The site on this target, subunit B of an RnfABCDGE-type electron transport complex from Xanthomonadales, posed a mixed chemical problem. A binder had to cover a patch of nonpolar side chains and exposed loop backbone while accommodating both scattered acidic residues and a helix rich in arginine.

Target sequence: MSTTADLADRLDALLPQTQCTRCGYPTCRAYAQAIASGAADIDRCPPGGEDGVGALAALLGRAAKPLNPDYGFERPPLVAVIDEAICIGCTKCIRACPVDAIVGAAKRMHTIIAAECTGCELCLPPCPVDCISLQPTAAQPLPRTEVLARAAHARRRYEARKARLAEAGNRASRRTERDLRSAVPDDDASDADGAETASPEAAPSMDSPPVTNKAEASTAAVPITRSAVLEAIARGRARKMTQEPD

The starting design was a helical minibinder of 92 residues: DNIDDIFRWLKELADEYDDEEFDFLIDQFQSLYEYLKDRSSDAWDDDEKEYLQKYIKEMKEHLIEMAKEYGDDDAAAQVNEIYKAMIELIER

Folding the sequences together gives this model.
């Protein structure tokens, strides 16, 4: 009756959409596809918890089984918090966030919008100064209905981000083709070796910012800021140099 | 809407400049605009609004600075139109 693609869609709808890769797959959709094809078991998604395994089992008409501890444990919800006093503005966390929860720009402080953060932790390894920590936002794992409500929102953000990145890649490819066509008839560009190294897999990311000697390097140091996550509870005296208590 | 048209135009401009940093910042500004549109103004308390407005202003100033380095006053004006729309979404 249902196709394997239809089954994968239904399984994906039961996943928390954190895109955290804890299951060993690069996306929640990829894990759902693996379940639908029989390549993966239903017990590999810690963010979905024991209730999530039960929902997957019910959809497949199978007995529930415990969450597999090799892939992690069910935990209370977490939010990432950037210590803005330490952040150097390298953008690696922004590029790693699958749901665009991180606000900032190159060479400027970054902060996390708590309401958007899924707690996936993908932003932690790329941070070269280890300024990102995790904070629980509740004492217990979220009820399943809330997990699914958050998943629906996170999936919209993930899909929107994915579409913007694909569009950016398409523009970069068209630009490279124009440059190669121009360079062939223009002999005055004898200094230029051509940029045929701009391959599609080397997406035009911000991993090497082309910013010249702009004044932002001479702006005030990154002394004072607050995470948007903590605004409701941390209105303290942090508006100035948070790092020096004197 | 009109703001979506401005983002489209700015992205094509980033392609013309061949400037990956400008493109990245436009993309981040657009992502934040989409976030603001998706929420009602009562989603944020006063402290959160102040924090969002701070980051929106910093991103706007950076984009305008980059546009002015190219001598593009029209791009700078359009960035400011996006900024006004984002503040309006926060304060509505």
């Amino acid at each position: 009756m249902s196709t394997t693609a239809d089954l994968a869609d239904r399984l994906d709808a039961l996943l928390p959409q954190t895109q955290c890769t804890r299951c060993g797959y690069p996306t929640c959709r990829a894990y759902a596809q693996a379940i639908a094809s029989g390549a993966a078991d239903i017990d590999r998604c810690p963010p979905g918890g024991e209730d999530g395994v039960g929902a997957l089992a019910a959809l497949l008409g199978r007995a529930a089984k415990p969450l597999n501890p090799d892939y992690g444990f069910e935990r209370p919800p977490l939010v990432a918090v950037i210590d803005e006093a330490i952040c150097i503005g390298c953008t690696k966390c922004i590029r790693a966030c699958p749901v665009d929860a991180i606000v900032g720009a190159a060479k400027r402080m970054h902060t996390i919008i708590a309401a958007e953060c899924t707690g996936c932790e993908l932003c932690l390894p790329p941070c070269p100064v280890d300024c990102i920590s995790l904070q629980p936002t509740a004492a217990q794992p979220l009820p399943r209905t809330e997990v699914l409500a958050r998943a629906a929102h996170a999936r919209r953000r993930y899909e929107a981000r994915k579409a913007r990145l694909a569009e950016a890649g398409n523009r970069a490819s068209r630009r490279t083709e124009r440059d190669l066509r121009s360079a062939v008839p223009d002999d005055d560009a004898s200094d230029a070796d051509g940029a045929e190294t701009a391959s599609p897999e080397a997406a035009p990311s911000m991993d090497s910012p082309p910013v010249t000697n702009k004044a932002e390097a001479s702006t005030a140091a990154v002394p004072i800021t607050r995470s948007a996550v903590l605004e409701a509870i941390a209105r303290g005296r942090a508006r100035k140099m948070t790092q020096e208590p004197d | 809407d009109n703001i979506d048209d401005i983002f489209r135009w700015l992205k094509e401009l980033a392609d013309e400049y061949d400037d990956e940093e400008f493109d990245f910042l436009i993309d981040q500004f657009q992502s934040l605009y989409e976030y603001l549109k998706d929420r009602s103004s009562d989603a944020w308390d006063d402290d959160e609004k102040e924090y969002l407005q701070k980051y929106i202003k910093e991103m706007k100033e950076h984009l305008i600075e980059m546009a002015k380095e190219y001598g593009d006053d029209d791009a700078a004006a359009q960035v400011n139109e996006i900024y006004k729309a984002m503040i309006e979404l926060i304060e509505r």

All structures and effects of sequence changes described here were inferred from computational predictions, and none was measured. Each step changed the running best, the most favorable design up to that point.

## Step 1: Y51K

When Y51K was introduced into the starting design, predicted binding improved. On the binder's third helix, tyrosine had hydrogen-bonded to target E84 and rested against target T111. In a shifted pose, lysine formed a salt bridge with E84 and added a hydrogen bond to T111. A flexible, positive side chain plausibly suited this acidic, polar spot, and the change was kept.

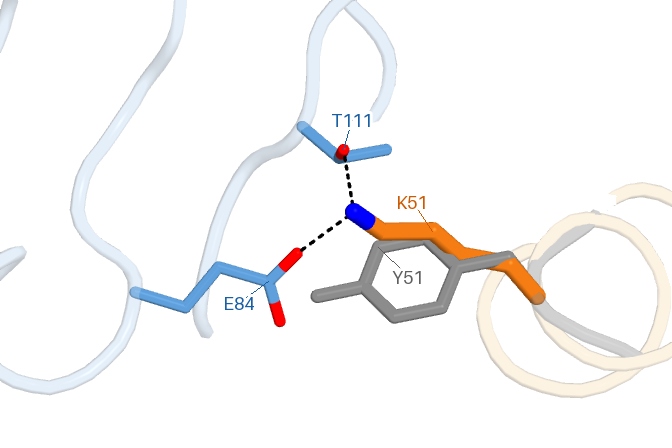
Y51K beside target E84 and T111, with the old binder laid onto the new pose, the old side chain gray, the new one orange and target residues blue. Here and below, any dashes link polar atoms that lie close in one sampled model; a bond that most other predictions lack is treated as absent in the text.

## Step 2: E12D and E58D

For E12D with E58D, binding was expected to hold. Binder E12, on the first helix, had only grazed target R226, and aspartate there found no lasting partner. Position 58, on the third helix, went from brushing target R108 and M109 to brushing R108 alone. Both changes preserved charge at marginal contacts, and neither was kept.

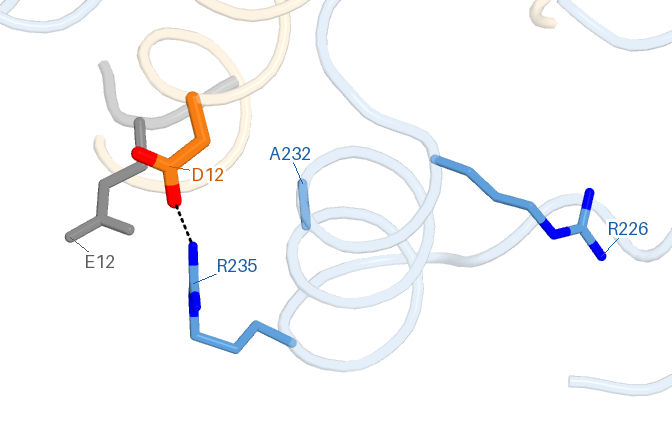
E12D with target R226, A232 and R235.

## Step 3: L32M

The L32M variant's affinity was estimated to be close to that of the running best. Leucine on the second helix lay against target V103, and the longer methionine also reached target I113. The extra nonpolar contact brought no clear benefit, so leucine stayed.

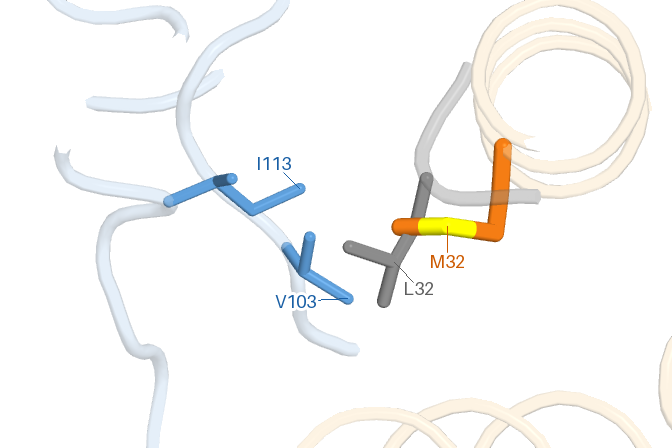
L32M with target V103 and I113.

## Step 4: K11E and M59I

K11E with M59I was predicted to reduce affinity relative to the running best. On the first helix, glutamate replaced a lysine lying against target R171 and formed a salt bridge with it. On the third, either side chain at position 59 only skimmed target V103, G104 and A105. These contacts did not explain the loss, and neither change could be blamed alone. Both were dropped.

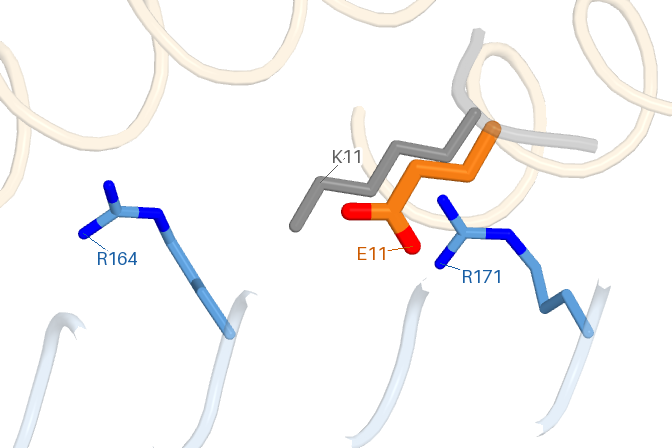
K11E with target R164 and R171.

## Step 5: Y35S

In simulations of the complex, the Y35S variant was predicted to bind more favorably than the running best. Tyrosine on the second helix had leaned on target I113 and E116, whereas serine touched E116 and hydrogen-bonded to it. The pose shifted, bringing binder L32 onto target I113 and binder R39 onto target A115. The smaller side chain may have let its neighbors settle closer, outweighing losses that included binder K51's salt bridge. Y35S was carried forward.

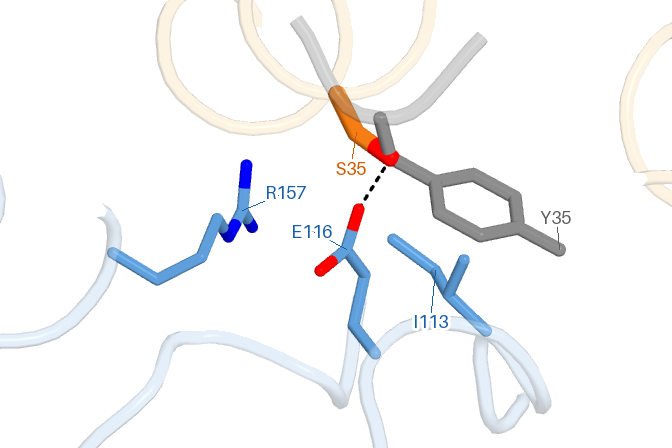
Y35S with target I113, E116 and R157.

## Step 6: Q28N

Introducing Q28N into the running best improved predicted binding. Glutamine on the second helix had contacted target I94 and hydrogen-bonded to the backbone of target G104. Asparagine kept both interactions, adding contact with target V103 and a hydrogen bond to the backbone of target I102. One carbon shorter, it apparently placed its amide better against this loop. As the pose adjusted, binder K51 regained its salt bridge with target E84. The change was kept.

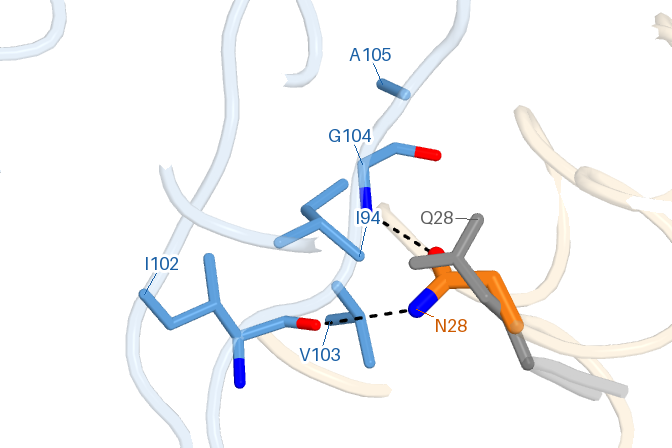
Q28N with target I94, I102, V103, G104 and A105.

## Step 7: N2Q and D15Q

For N2Q with D15Q, binding was expected to fall. Both sat on the first helix, where position 2 had no stable target contact before or after. Binder D15 had touched target R175 and formed a salt bridge with R178, while glutamine touched target R171 and hydrogen-bonded to R174. The rearrangement may have been costly, but neither change was tested alone. Both were discarded.

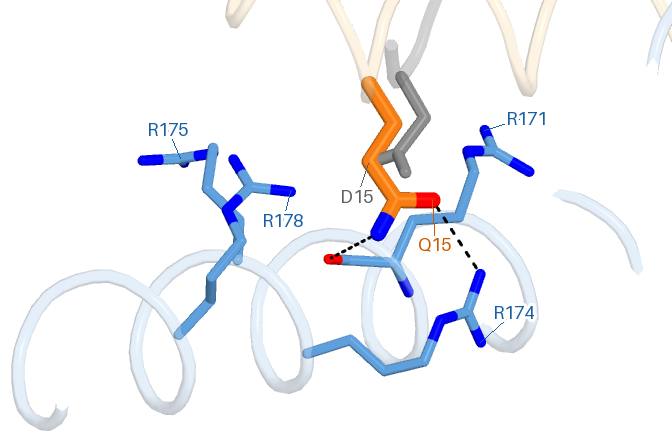
D15Q with target R171, R174, R175 and R178.

## Step 8: L32F

The L32F variant's affinity was estimated to be far lower than that of the running best. Leucine had nestled against target V103 and I113, but with phenylalanine the binder could not be placed reliably. The ring may have been hard to accommodate in this particular sequence, though there were no trustworthy contacts to confirm that. The running best was unchanged.

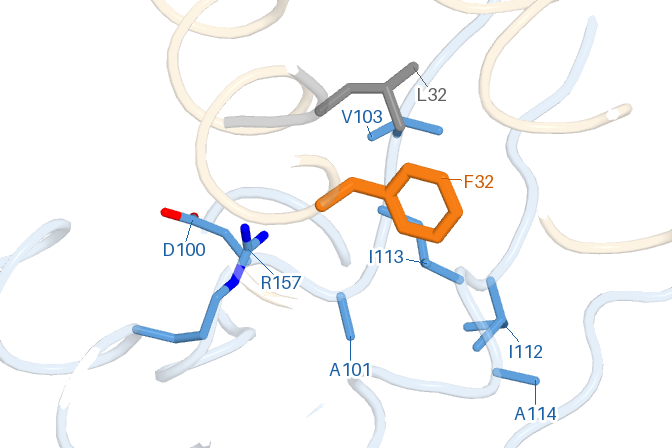
L32F laid onto the earlier design's pose, with target D100, A101, V103, I112, I113, A114 and R157.

## Step 9: S31G

Compared with the running best, S31G was predicted to preserve affinity. Glycine gave up this second-helix position's contact with target D100 but retained a backbone hydrogen bond with target R157. The serine side chain seemed to contribute little, and the change was not adopted.

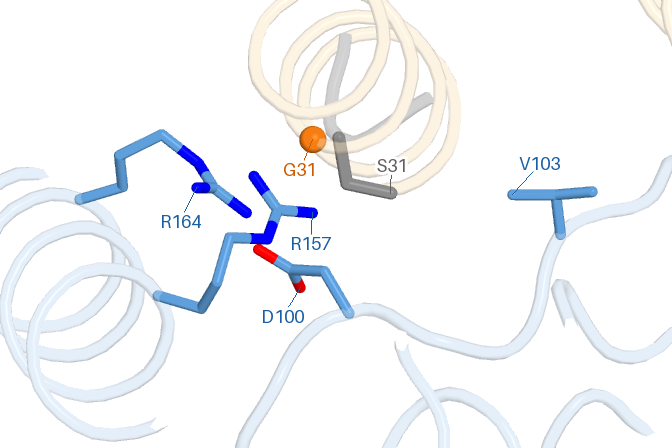
S31G with target D100, V103, R157 and R164.

## Step 10: D5E

In simulations, the D5E variant was predicted to bind about as favorably as the running best. Neither acid at this first-helix position held a steady contact with the target, which probably explained the tolerance even though the pose moved. Aspartate stayed.

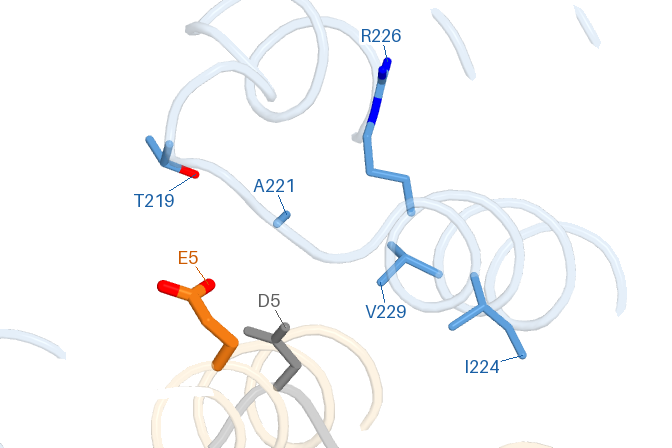
D5E with target T219, A221, I224, R226 and V229.

## Step 11: D18M

When D18M was introduced, predicted binding weakened. Aspartate, in the loop after the first helix, had formed a salt bridge with target R175. Methionine lay against target R175 and D179 without a charge to offer, and in the shifted pose binder N28 lost contact with target I94 and V103. A nonpolar side chain seemed ill suited to this charged surface, and it was rejected.

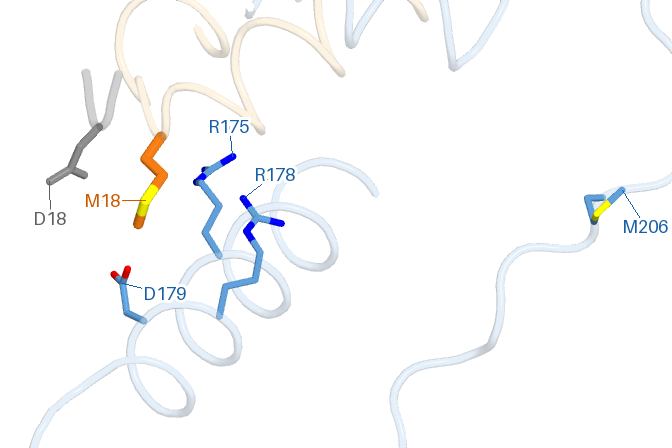
D18M with target R175, R178, D179 and M206.

## Step 12: R39G

For R39G, binding was expected to decline. From the loop after the second helix, arginine had formed a salt bridge with target E116 and hydrogen bonds to target H153 and the A115 backbone. Glycine held no lasting contact. Binder S40 picked up hydrogen bonds to E116 and H153 but apparently could not replace arginine's reach and charge, so R39 remained.

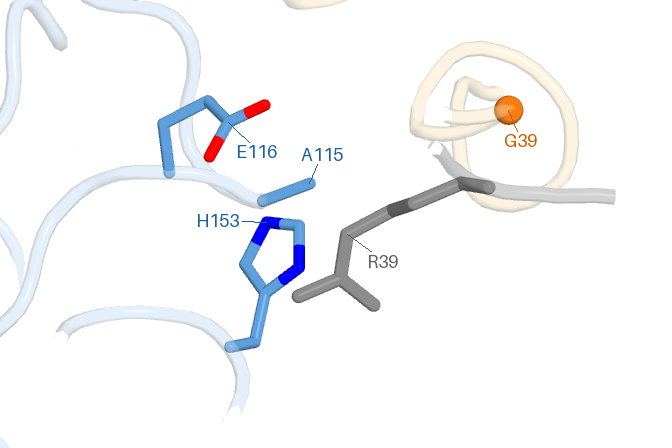
R39G with target A115, E116 and H153.

## Step 13: L32F and Y55H

With L32F and Y55H together, affinity was estimated to be higher than that of the running best. Phenylalanine contacted target V103 and I113, as leucine had. On the third helix, histidine kept tyrosine's hydrogen bond to target E84 and its contacts with target M109, H110 and T111, but no longer pressed against E84 or A105. In the new pose, binder E48 and K51 hydrogen-bonded to the target backbone at A114 and I112, respectively, although K51 lost its salt bridge.

L32F alone had fared very poorly in this same background, so Y55H altered how the ring was tolerated, perhaps because the smaller histidine let the binder reseat. Y55H was never tried alone. Both changes were carried forward.

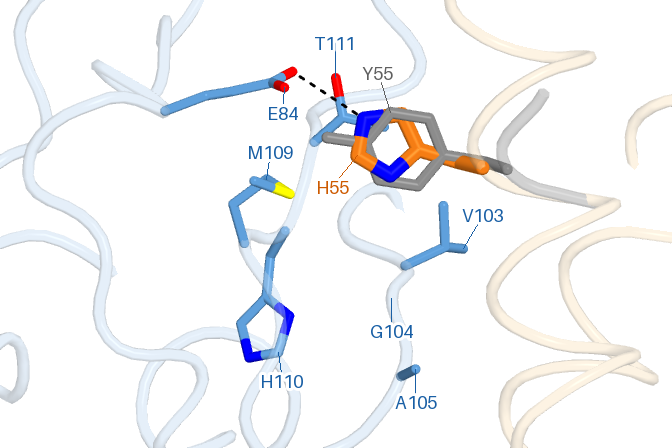
Y55H with target E84, V103, G104, A105, M109, H110 and T111.

## Step 14: K54Y

K54Y was predicted to reduce affinity sharply relative to the running best. This third-helix lysine had formed a salt bridge with target E84, and the tyrosine variant yielded no dependable pose. With binder K51 no longer paired to E84, the charge at 54 may have been especially valuable. Lysine stayed.

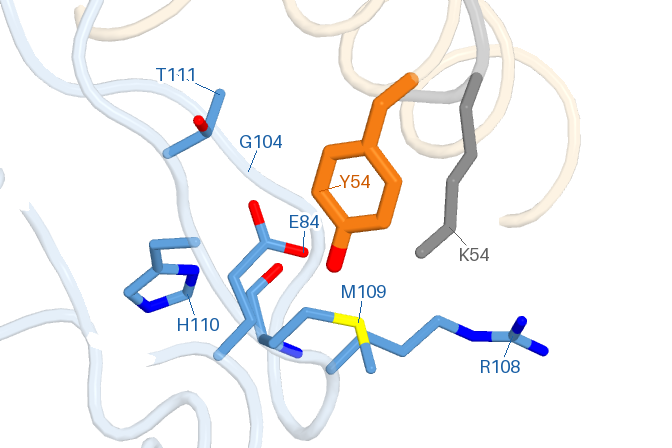
K54Y laid onto the earlier design's pose, with target E84, G104, R108, M109, H110 and T111.

## Step 15: N28Q

In simulations, the N28Q variant was predicted to bind less favorably than the running best. The restored glutamine still touched target I94 but lost target V103 and the hydrogen bonds to the target backbone at I102 and G104. This reversal supported the inference from step 6 that side-chain length mattered here. Asparagine was retained.

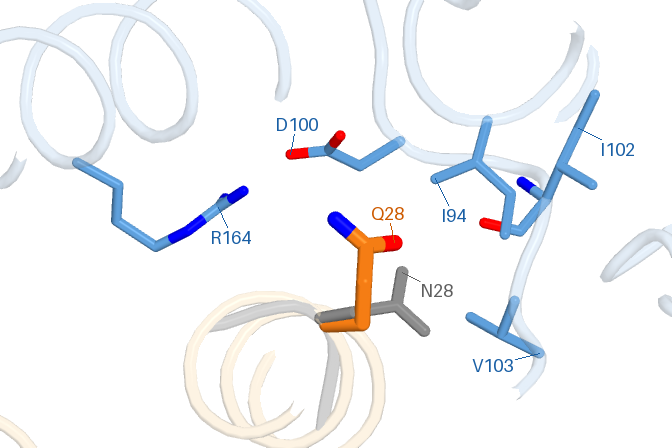
N28Q with target I94, D100, I102, V103 and R164, the old binder laid onto the new pose.

## Step 16: F24H and S35R

Introducing F24H and S35R greatly weakened predicted binding. Phenylalanine on the second helix had covered target T91, I94 and R95, whereas histidine scarcely reached R95. Arginine at 35 traded serine's hydrogen bond to target E116 for broader contacts, including a salt bridge with target D100, but sat near the positive charge of target R157. Lost packing, crowding or repulsion could each have contributed, and the two changes could not be separated. Neither was kept.

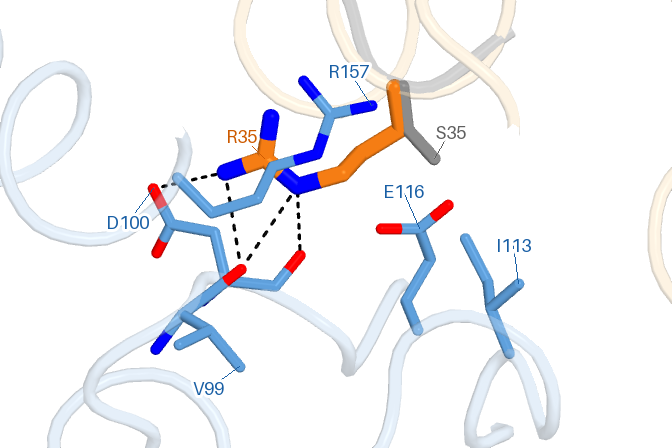
S35R with target V99, D100, I113, E116 and R157, the old binder laid onto the new pose.

## Step 17: D15N

For D15N, binding was expected to stay about level. Asparagine gave up salt bridges with target R175 and R178 but made backbone hydrogen bonds with target R171 and R175. Binder E16 took up a salt bridge with R178, perhaps compensating. Charge at 15 thus seemed dispensable here, cautioning against reading step 7 as a simple charge effect. The change was not adopted.

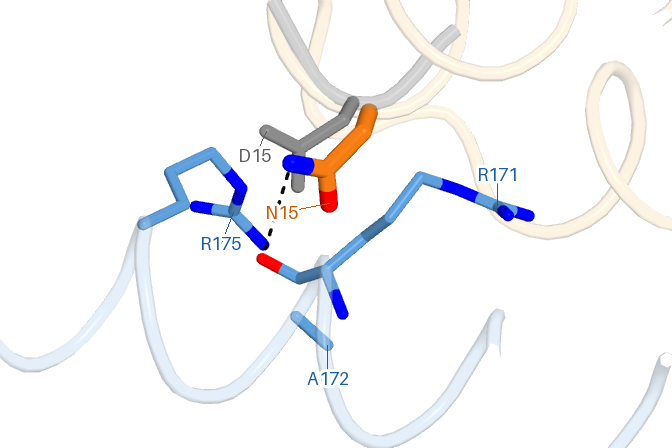
D15N with target R171, A172 and R175, the old binder laid onto the new pose.

## What the predictions favored

The overall best design came from step 13 and carried Q28N, L32F, Y35S, Y51K and Y55H. Its interface was modelled with confidence, and its predicted binding was far better than the starting design's.

Final sequence: DNIDDIFRWLKELADEYDDEEFDFLIDNFQSFYESLKDRSSDAWDDDEKEKLQKHIKEMKEHLIEMAKEYGDDDAAAQVNEIYKAMIELIER

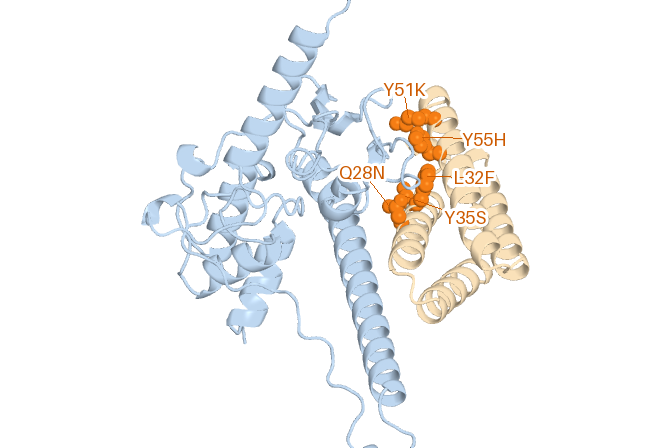
The final complex, with the target pale blue, the binder pale orange and side chains that differ from the start as orange spheres.

On the binder's second helix, the predictions favored a short amide at 28 to meet the target's loop backbone and a small polar residue at 35 beside target E116. Nonpolar side chains at 24 and 32 covered target I94, V103 and I113, although position 24 was never tested alone and phenylalanine at 32 was favored only alongside histidine at 55. Around this center, the predictions favored complementary charge: binder R39 against target E116, lysines at 51 and 54 near target T111 and E84, and binder D18 against target R175.

They disfavored lengthening the amide at 28, replacing the charged residues at 18, 39 or 54 with the neutral ones tried, and pairing histidine at 24 with arginine at 35. Swapping one acid for another at the margins made little difference, and a new salt bridge did not guarantee better predicted binding.